# Reading a Binding Site Through Its Substitutions: A Minibinder Against IalB

A tryptophan is the most distinctive feature of this site: a broad aromatic surface set among strands, with a patch of charged and polar loops around it. It belongs to the invasion protein IalB of Arboricoccus pini, a protein involved in pathogenesis. The binder is a 67-residue helical minibinder. Everything said here about structure or binding is the output of a model; none of it has been measured.

Target sequence, IalB: MPTSRFETMRASIKTILLTGAVLQTLSGLALSDAAHAADAVSTFKDWSLYVHQDKSGKLCYIASVPSKQEGTFSKRGQPAVMVAKLPSAPPNEQVSVQPGYTYKTGSDVTFTVDSTKFSLFTQGEHAWAKTSADDKALIDALRKGTSLKVSGTSARNTTSNDTYSLSGFTAAYNAMRDKCPDGKKS

Starting binder sequence: MLSEEEEFMLKIEEFVEEIKNIEDPDELDERISEFVKEEAEDDAEKLYLNLLVMQLLRKAKEEEANQ

Here is the predicted structure of the unmutated complex.
Amino acid sequence: MPTSRFETMRASIKTILLTGAVLQTLSGLALSDAAHAADAVSTFKDWSLYVHQDKSGKLCYIASVPSKQEGTFSKRGQPAVMVAKLPSAPPNEQVSVQPGYTYKTGSDVTFTVDSTKFSLFTQGEHAWAKTSADDKALIDALRKGTSLKVSGTSARNTTSNDTYSLSGFTAAYNAMRDKCPDGKKS
Amino acid sequence: MLSEEEEFMLKIEEFVEEIKNIEDPDELDERISEFVKEEAEDDAEKLYLNLLVMQLLRKAKEEEANQ
């Protein structure tokens, strides 16, 4: 006897499909490319630049995905590391981690560039540097490094250990700064 | 006269002021998730708002720590 949310969702889907081909054609167009917020503007080996403009302003970021993902997960979203440049006066560059799961409350993320370790704090599905000075230190390390390892703990106590290549990071970072100038807040 | 971007930025700044003293991490995450869900029109804006809220929240906490 199926009483789960899954059956309810299936019944809703069948009803939509029965209401006409017009919805089917709009569905094909409605599958907008929302992966990672936008299409890449440029790719520099393993790092890509993204630019998005809307009512909130201009968002510029570079991102990469792991070359190696370690951890035993039943489901996991796409992990990514990002450096964003926000449309304000400096400091306006922010490192973030998206692990593809919800972090364990109160846990820290270990962010290791070659042999140098940094600690990030967690908030829900993201990890962040504690201060803008820490963002600068992380970015400086990423520009000089070759490999990044990111380790975190899920709300279900599963540990991930993801490895990122830093090949192309500096080129992507420079392109971001050229494409997306600082804002003019005093 | 403020631009649309400037008016929205003020809305975000007011939201950050409302939440900056929330100490429970789960409550804070819920408030941010609700704001992003209500204000974002697509997945790109969801990402942008998460980044911006966190930047402003962190800046506000840094300023308190330097008092």

The tryptophan is the target's Trp128. In the starting model, Leu51 and Met54 of the binder's third helix lie against it. Further along that helix, Leu47 meets the target's Tyr61 and Met82, Tyr48 settles among Ser56, Leu59, Leu86 and Pro87, and Arg58 forms a salt bridge with the target's Asp135. On the loop side, the binder's Glu45 pairs with the target's Lys55 but also sits close to the like-charged Asp54. Helices 1 and 2 add smaller contacts around Lys55 and Thr105.

Each trial below changes the reference, meaning the best design so far. If a variant is predicted to do better, it becomes the reference and its substitutions carry forward; otherwise the reference stays. The heading gives the substitutions, so pause there and guess.

## Trial 1: Phe8→Met/Arg58→His/Glu62→Met

Computationally, the binder carrying Phe8→Met/Arg58→His/Glu62→Met binds far less favorably than the reference, which stays. In the reference, Phe8 on helix 1 covers the target's Lys55 and Ser56. On helix 3, Arg58 bonds to the backbone of Ala129 and pairs with Asp135, while Glu62 touches Thr131. The model finds no reliable placement for the variant, so its new contacts cannot be read. Losing arginine's full charge opposite Asp135 is a likely contributor, but the three changes are not separated.

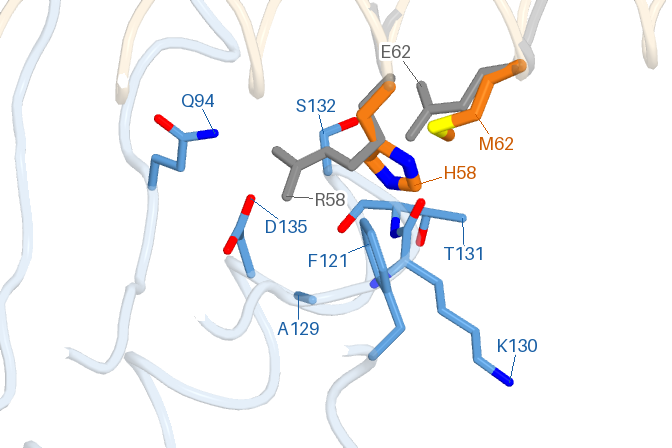
Arg58→His and Glu62→Met laid onto the earlier design's pose, old side chains gray, new ones orange, and target residues including Ala129, Thr131 and Asp135 blue. The close-ups each come from a single predicted structure, whose polar contacts are dashed; the description keeps to bonds found in a majority of the models.

## Trial 2: Pro25→Ser/Glu41→Gln/Arg58→Ser

With Pro25→Ser/Glu41→Gln/Arg58→Ser, the binder is predicted to bind the target less avidly, by a plain margin, and the reference stays. Pro25, on helix 2, rests on the target's Thr105; Ser25 only grazes it. Residue 41, in a loop, brushes Lys55 before and after. Ser58 gives up the salt bridge with Asp135 and the bond to Ala129, keeping faint contact with Lys130, Thr131 and Ser132. Glu5 also loses Gly57. Serine is short and uncharged, which probably hurts at position 58, though the other changes may share the blame.

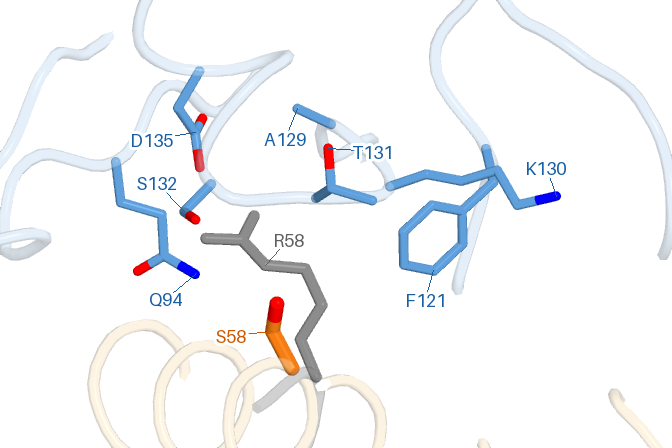
Arg58→Ser, shown with target residues including Ala129, Lys130, Thr131 and Asp135.

## Trial 3: Glu39→Tyr/Ala44→Leu/Met54→Gln

For the variant Glu39→Tyr/Ala44→Leu/Met54→Gln, the computed verdict is neutral for binding; the reference stays. The pose shifts. Glu39, on helix 2, loses its backbone hydrogen bond to Lys55, and Tyr39 merely brushes the target's Arg10. On helix 3, Leu44 keeps His52 and adds Leu17, while Gln54 keeps Trp128 but drops Phe121 and Gln123. Elsewhere, Phe8 trades Lys55 and Ser56 for Met9, Glu5 loses Gly57, Asp29 bonds to Thr105, and Glu41 pairs with Arg10. Gains and losses may simply offset one another.

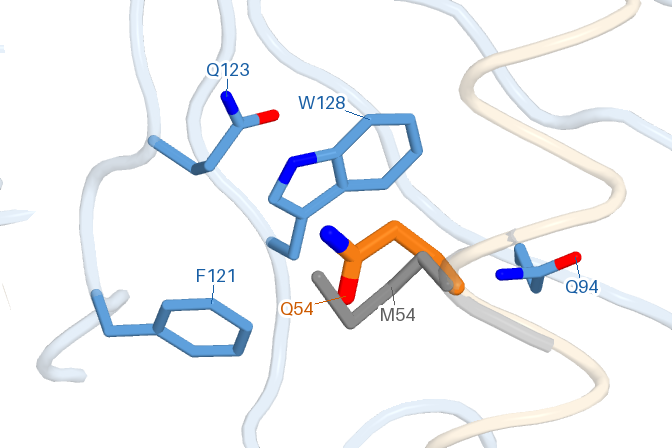
Met54→Gln, with the old binder laid onto the new pose, near the target's Phe121, Gln123 and Trp128.

## Trial 4: Glu62→Leu

If Glu62→Leu is engineered into this binder, the model expects the target to find it a plainly looser partner. The reference stays. Glu62 lies near the end of helix 3, against the target's Thr131. Leu62 holds no steady contact, and the pose shifts. A greasy side chain probably gains little beside Lys130, Thr131 and Ser132, which are all polar or charged. Here the substitution stands alone, so the predicted loss belongs to it.

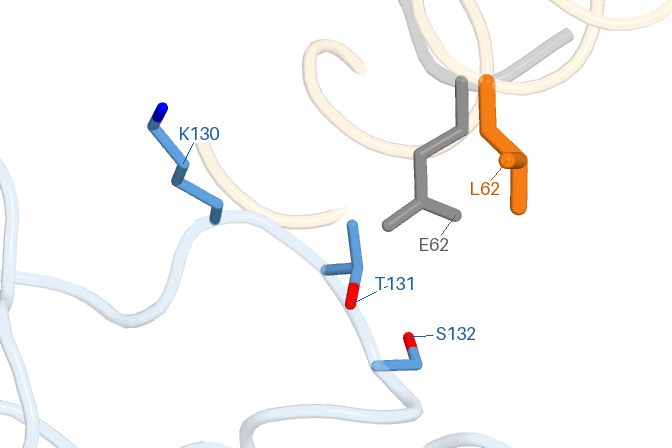
Glu62→Leu beside the target's Lys130, Thr131 and Ser132.

## Trial 5: Glu41→Pro/Met54→Lys/Arg58→Gln

Computationally, the binder carrying Glu41→Pro/Met54→Lys/Arg58→Gln binds far less favorably than the reference, and the reference stays. Before the change, Glu41 grazes the target's Lys55, Met54 rests on Phe121, Gln123 and Trp128, and Arg58 holds Ala129 and Asp135. No dependable pose emerges for the variant. A charged lysine suits the largely hydrophobic surroundings of position 54 poorly, and Gln58 cannot form arginine's salt bridge; either could matter, and the trial does not say which does.

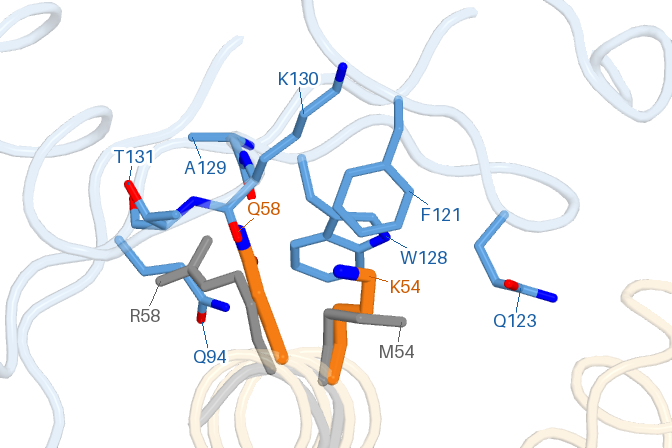
Met54→Lys and Arg58→Gln laid onto the earlier design's pose, near the target's Phe121, Trp128, Ala129 and Thr131.

## Trial 6: Glu62→Gln

With Glu62→Gln, the binder may well bind the target just as before, according to the model. The reference stays. Gln62 loses the steady contact with the target's Thr131, while Asn50, elsewhere on helix 3, gains one with His126. Glutamine is uncharged but still polar, which suggests that position 62 can do without its negative charge.

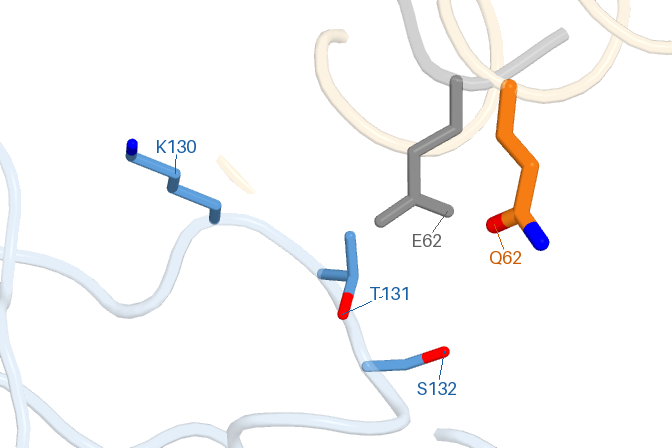
Glu62→Gln beside the target's Lys130, Thr131 and Ser132.

## Trial 7: Asp43→Ser/Leu47→Ser/Met54→Ala

For the variant Asp43→Ser/Leu47→Ser/Met54→Ala, the computed verdict is strongly destabilizing for binding, and the reference stays. All three positions lie on helix 3. Asp43 touches the target's Ala34, Leu47 covers Tyr61 and Met82, and Met54 covers Phe121, Gln123 and Trp128. The variant has no trustworthy modelled pose. Two bulky hydrophobic side chains shrink at once, which probably uncovers much of the greasy surface, though their shares cannot be told apart.

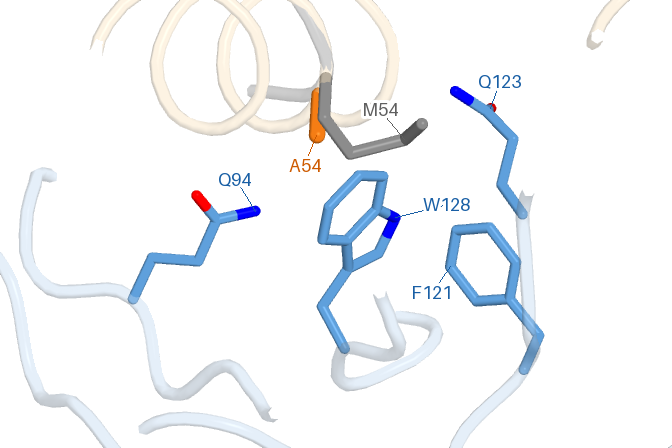
Met54→Ala near the target's Phe121, Gln123 and Trp128.

## Trial 8: Leu51→Phe

If Leu51→Phe is engineered into this binder, the model expects the target to find it a much tighter partner. The variant becomes the reference, and Phe51 carries forward. Leu51, mid-helix 3, touches the target's Leu59, Ala84 and Trp128. Phe51 gives up Leu59 but keeps the other two and adds Leu86, Gln94 and Ser96. Around it, Tyr48 gains Gly57, Asn50 gains Trp128, and Gln55 gains a hydrogen bond to Ser88. The larger aromatic ring likely fills this strand surface better than leucine does.

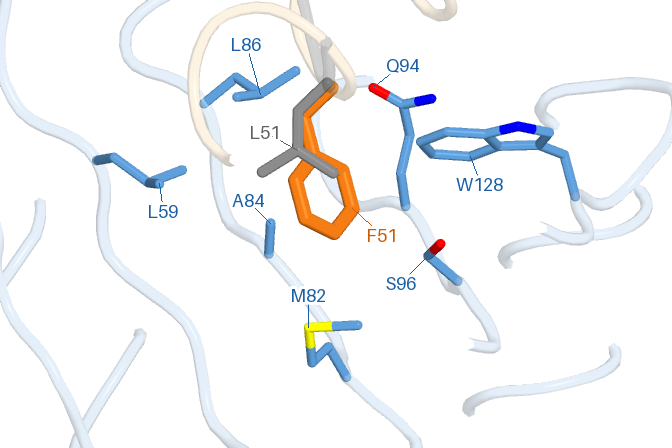
Leu51→Phe among the target's Ala84, Leu86, Gln94, Ser96 and Trp128.

## Trial 9: Glu41→Met/Asp42→Asn/Glu62→Lys

Computationally, the binder carrying Glu41→Met/Asp42→Asn/Glu62→Lys binds far less favorably than the reference, so the Phe51 design stays. In that design, Glu41 forms a salt bridge with the target's Lys55, Asp42 brushes His52, and Glu62 bonds to the backbone of Ser132. The variant's placement is too uncertain to read. Three negative charges disappear, one of them opposite Lys55, which may weaken the electrostatic match; the combination hides which loss counts.

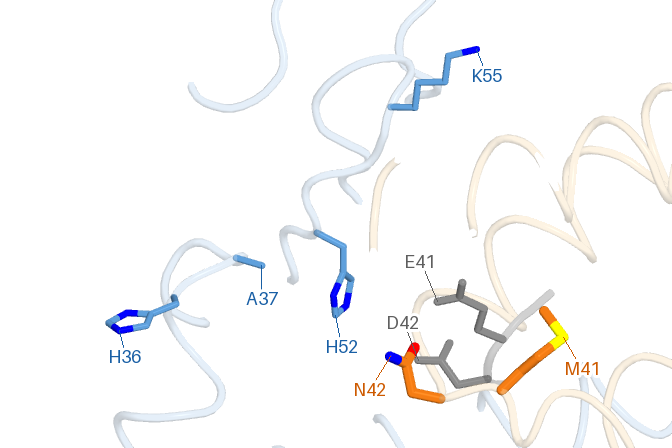
Glu41→Met and Asp42→Asn near the target's Ala37, His52 and Lys55.

## Trial 10: Glu13→Lys/Asp26→Glu/Ala44→Glu

With Glu13→Lys/Asp26→Glu/Ala44→Glu, the binder may well bind the target more avidly, by a plain predicted margin. All three substitutions join Phe51 in the new reference. Residue 13, on helix 1, has no steady target contact before or after. Glu26, on helix 2, still touches Thr105 but loses Asp26's hydrogen bond to it. Glu44, on helix 3, keeps His52 and adds a hydrogen bond to Tyr61. The pose shifts, and Glu4 loses Lys55. The new polar contact at position 44 is a plausible source of the gain, but no variant isolates it.

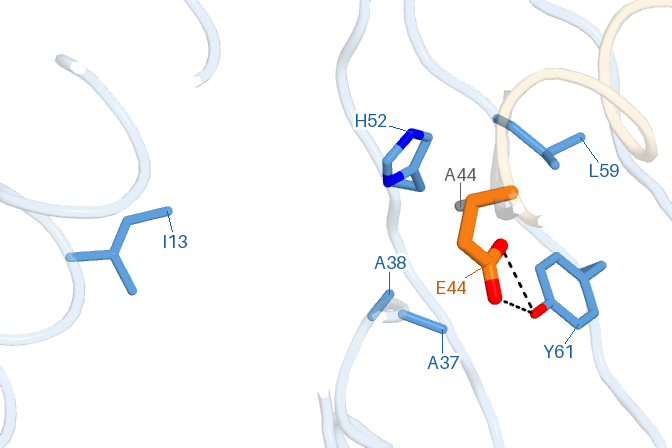
Ala44→Glu near the target's His52, Leu59 and Tyr61.

## Trial 11: Glu62→Val

For the variant Glu62→Val, the computed verdict is strongly destabilizing for binding, and the reference stays. Glu62 now only skims the target's Thr131 and Ser132, whereas Val62 sits firmly against Phe121, Lys130 and Thr131. The pose shifts: Glu5 trades Ser56 for a hydrogen bond to Gln53, Tyr48 gains His52, and Phe51 gains Leu59, but Pro25 loses Thr105 and Asp29 loses Gln123. The contacts do not readily explain so large a predicted loss.

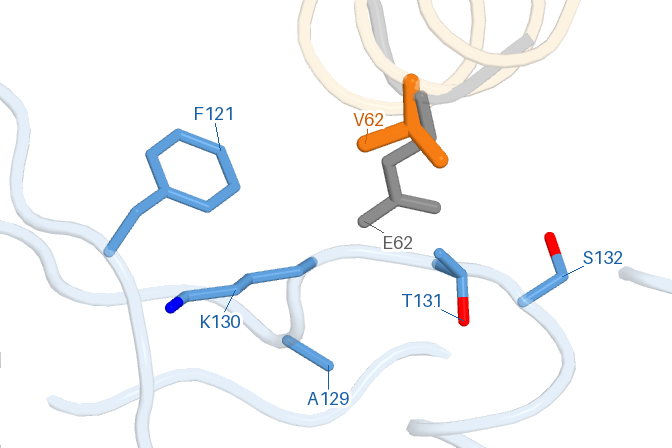
Glu62→Val, with the old binder laid onto the new pose, near the target's Phe121, Lys130 and Thr131.

## Trial 12: Asn50→Thr

If Asn50→Thr is engineered into this binder, the model expects the target to find it a plainly looser partner. The reference stays. Asn50, on helix 3, touches the target's His126 and Trp128; Thr50 keeps only Trp128. Gln55 loses its hydrogen bond to Ser88 and Glu5 loses Ser56, while Leu28 gains Gln123 and Arg58 gains Lys130. Threonine lacks asparagine's amide, which may be why His126 is lost.

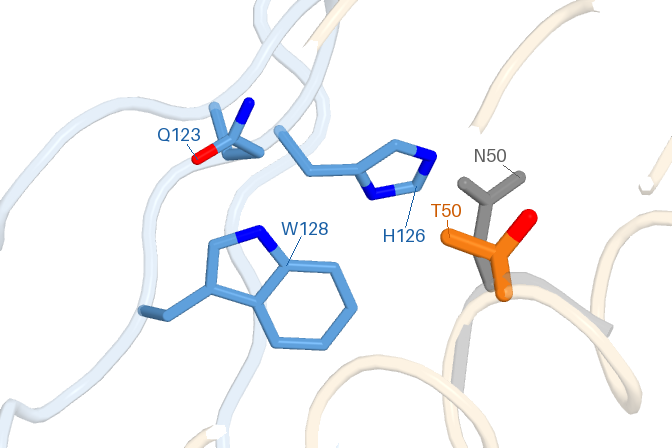
Asn50→Thr near the target's Gln123, His126 and Trp128.

## Trial 13: Leu47→Tyr/Gln55→Gly/Arg58→Tyr

Computationally, the binder carrying Leu47→Tyr/Gln55→Gly/Arg58→Tyr binds far less favorably than the reference, which stays. Leu47 sits against the target's Leu59, Tyr61 and Met82; Tyr47 only skims Met82, Gln98 and His126. Gly55 loses the hydrogen bond to Ser88 and most of its hold on Leu86 and Gln94. Tyr58 gains broad contact, including Phe121 and Trp128, and keeps a bond to the backbone of Ala129, but loses the salt bridge with Asp135. The pose also shifts. Tyrosine's added surface evidently does not make up for the combined losses, among which the missing charge is a likely one.

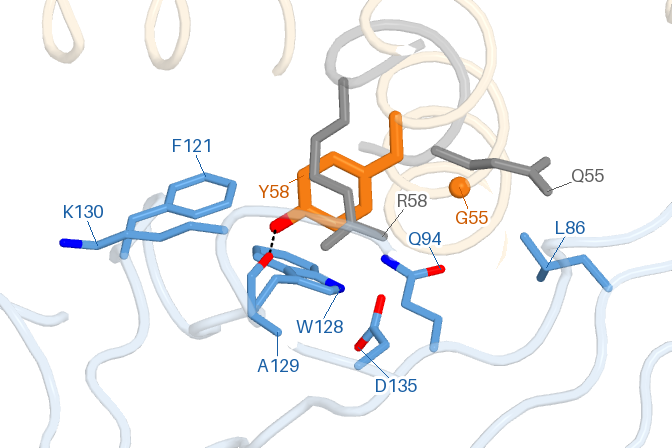
Gln55→Gly and Arg58→Tyr near the target's Leu86, Gln94, Trp128, Ala129 and Asp135.

## Trial 14: Asp29→Leu/Glu41→Asp/Glu45→Gln

With Asp29→Leu/Glu41→Asp/Glu45→Gln, the binder is predicted to bind the target far less avidly, and the reference stays. Leu29, on helix 2, keeps Gln123 and adds Gly124. Asp41 forms a salt bridge with Lys55, but Gln45 loses the one Glu45 had there and only grazes Asp54, Lys55 and Ser56. Pro25 loses Thr105, while Glu62 gains a hydrogen bond to Ser132. Removing the charge at 45 also relieves its crowding with Asp54, so the lost pairing with Lys55 may be the costlier effect, though the other changes cloud this.

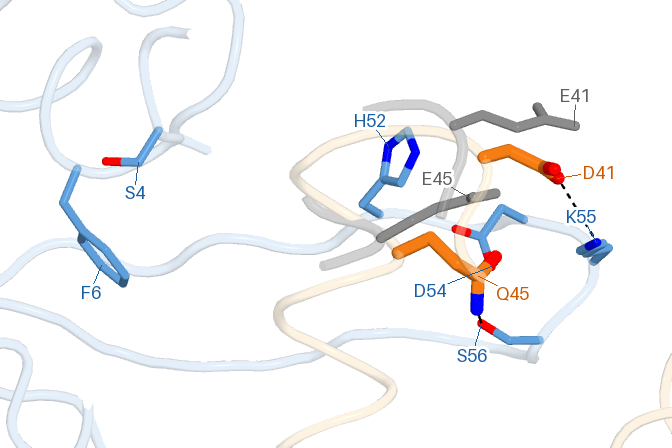
Glu41→Asp and Glu45→Gln near the target's His52, Asp54, Lys55 and Ser56.

## Trial 15: Asn50→Tyr/Gln55→Phe/Glu62→Asn

For the variant Asn50→Tyr/Gln55→Phe/Glu62→Asn, the computed verdict is strongly destabilizing for binding, and the reference stays. Tyr50 keeps His126 and Trp128 and adds a hydrogen bond to the backbone of Gln123. Phe55 spreads over Leu86, Ser88, Pro91, Asn92 and Gln94 but loses the hydrogen bond to Ser88. Asn62 only brushes Lys130 and Thr131. Elsewhere Ile32 loses Gln123, Leu47 loses Leu59, and Tyr48 loses Gly57. The local contacts grow, so they do not account for the predicted drop.

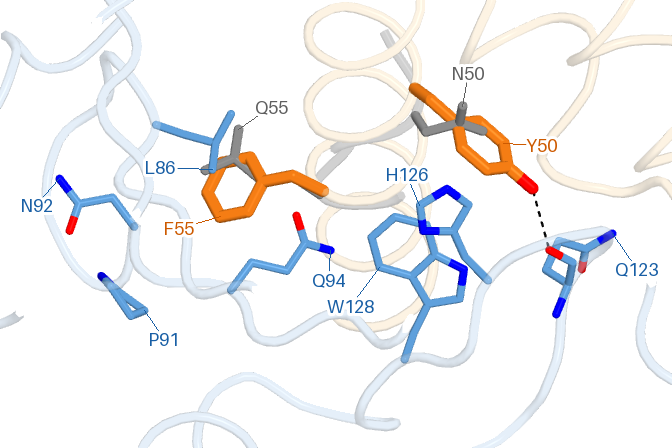
Asn50→Tyr and Gln55→Phe near the target's Leu86, Pro91, Gln123, His126 and Trp128.

## The Best Design

The best design is the one from trial 10, carrying Glu13→Lys, Asp26→Glu, Ala44→Glu and Leu51→Phe. It is predicted to bind far better than the starting binder.

Final binder sequence: MLSEEEEFMLKIKEFVEEIKNIEDPEELDERISEFVKEEAEDDEEKLYLNFLVMQLLRKAKEEEANQ

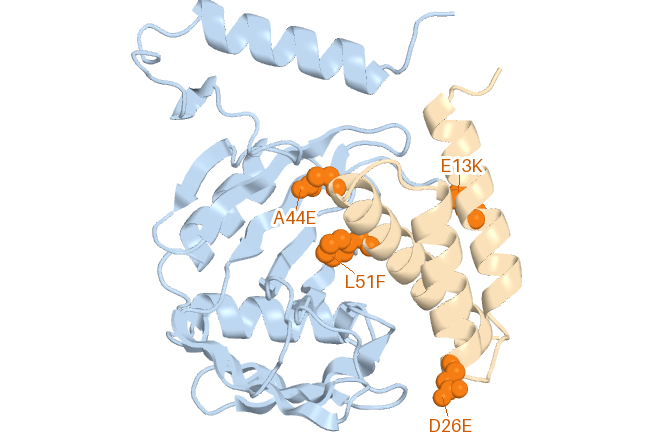
The whole final complex, target pale blue and binder pale orange, with the side chains that differ from the start as orange spheres.

## What This Target Wants From a Binder

The predictions favor a third helix that carries most of the interface. At its center, position 51 wants a large aromatic side chain against Ala84, Leu86 and Trp128; this is the clearest lesson, because Leu51→Phe is tried alone. Leu47 and Met54 supply hydrophobic cover on either side. Serine or tyrosine at 47, and lysine or alanine at 54, appear only in combinations predicted to fail badly, while glutamine at 54 sits in a neutral one, so methionine there looks useful rather than essential.

Around that core, the predictions favor polar and charged partners. Arg58 faces Asp135, and every combination that replaces it is predicted to do worse. Glu45 opposite Lys55 seems worth keeping, on thinner evidence. Glu44 near Tyr61 belongs to a favorable combination but is not proven alone. Asn50 does better than threonine in a direct comparison, and Gln55 is best left in place, since both combinations that change it fare poorly.

At position 62, glutamine alone is neutral, whereas leucine and valine alone are predicted to hurt: keep it polar and avoid greasy side chains. The wider caution is that more contact is not always better, as valine at 62 shows.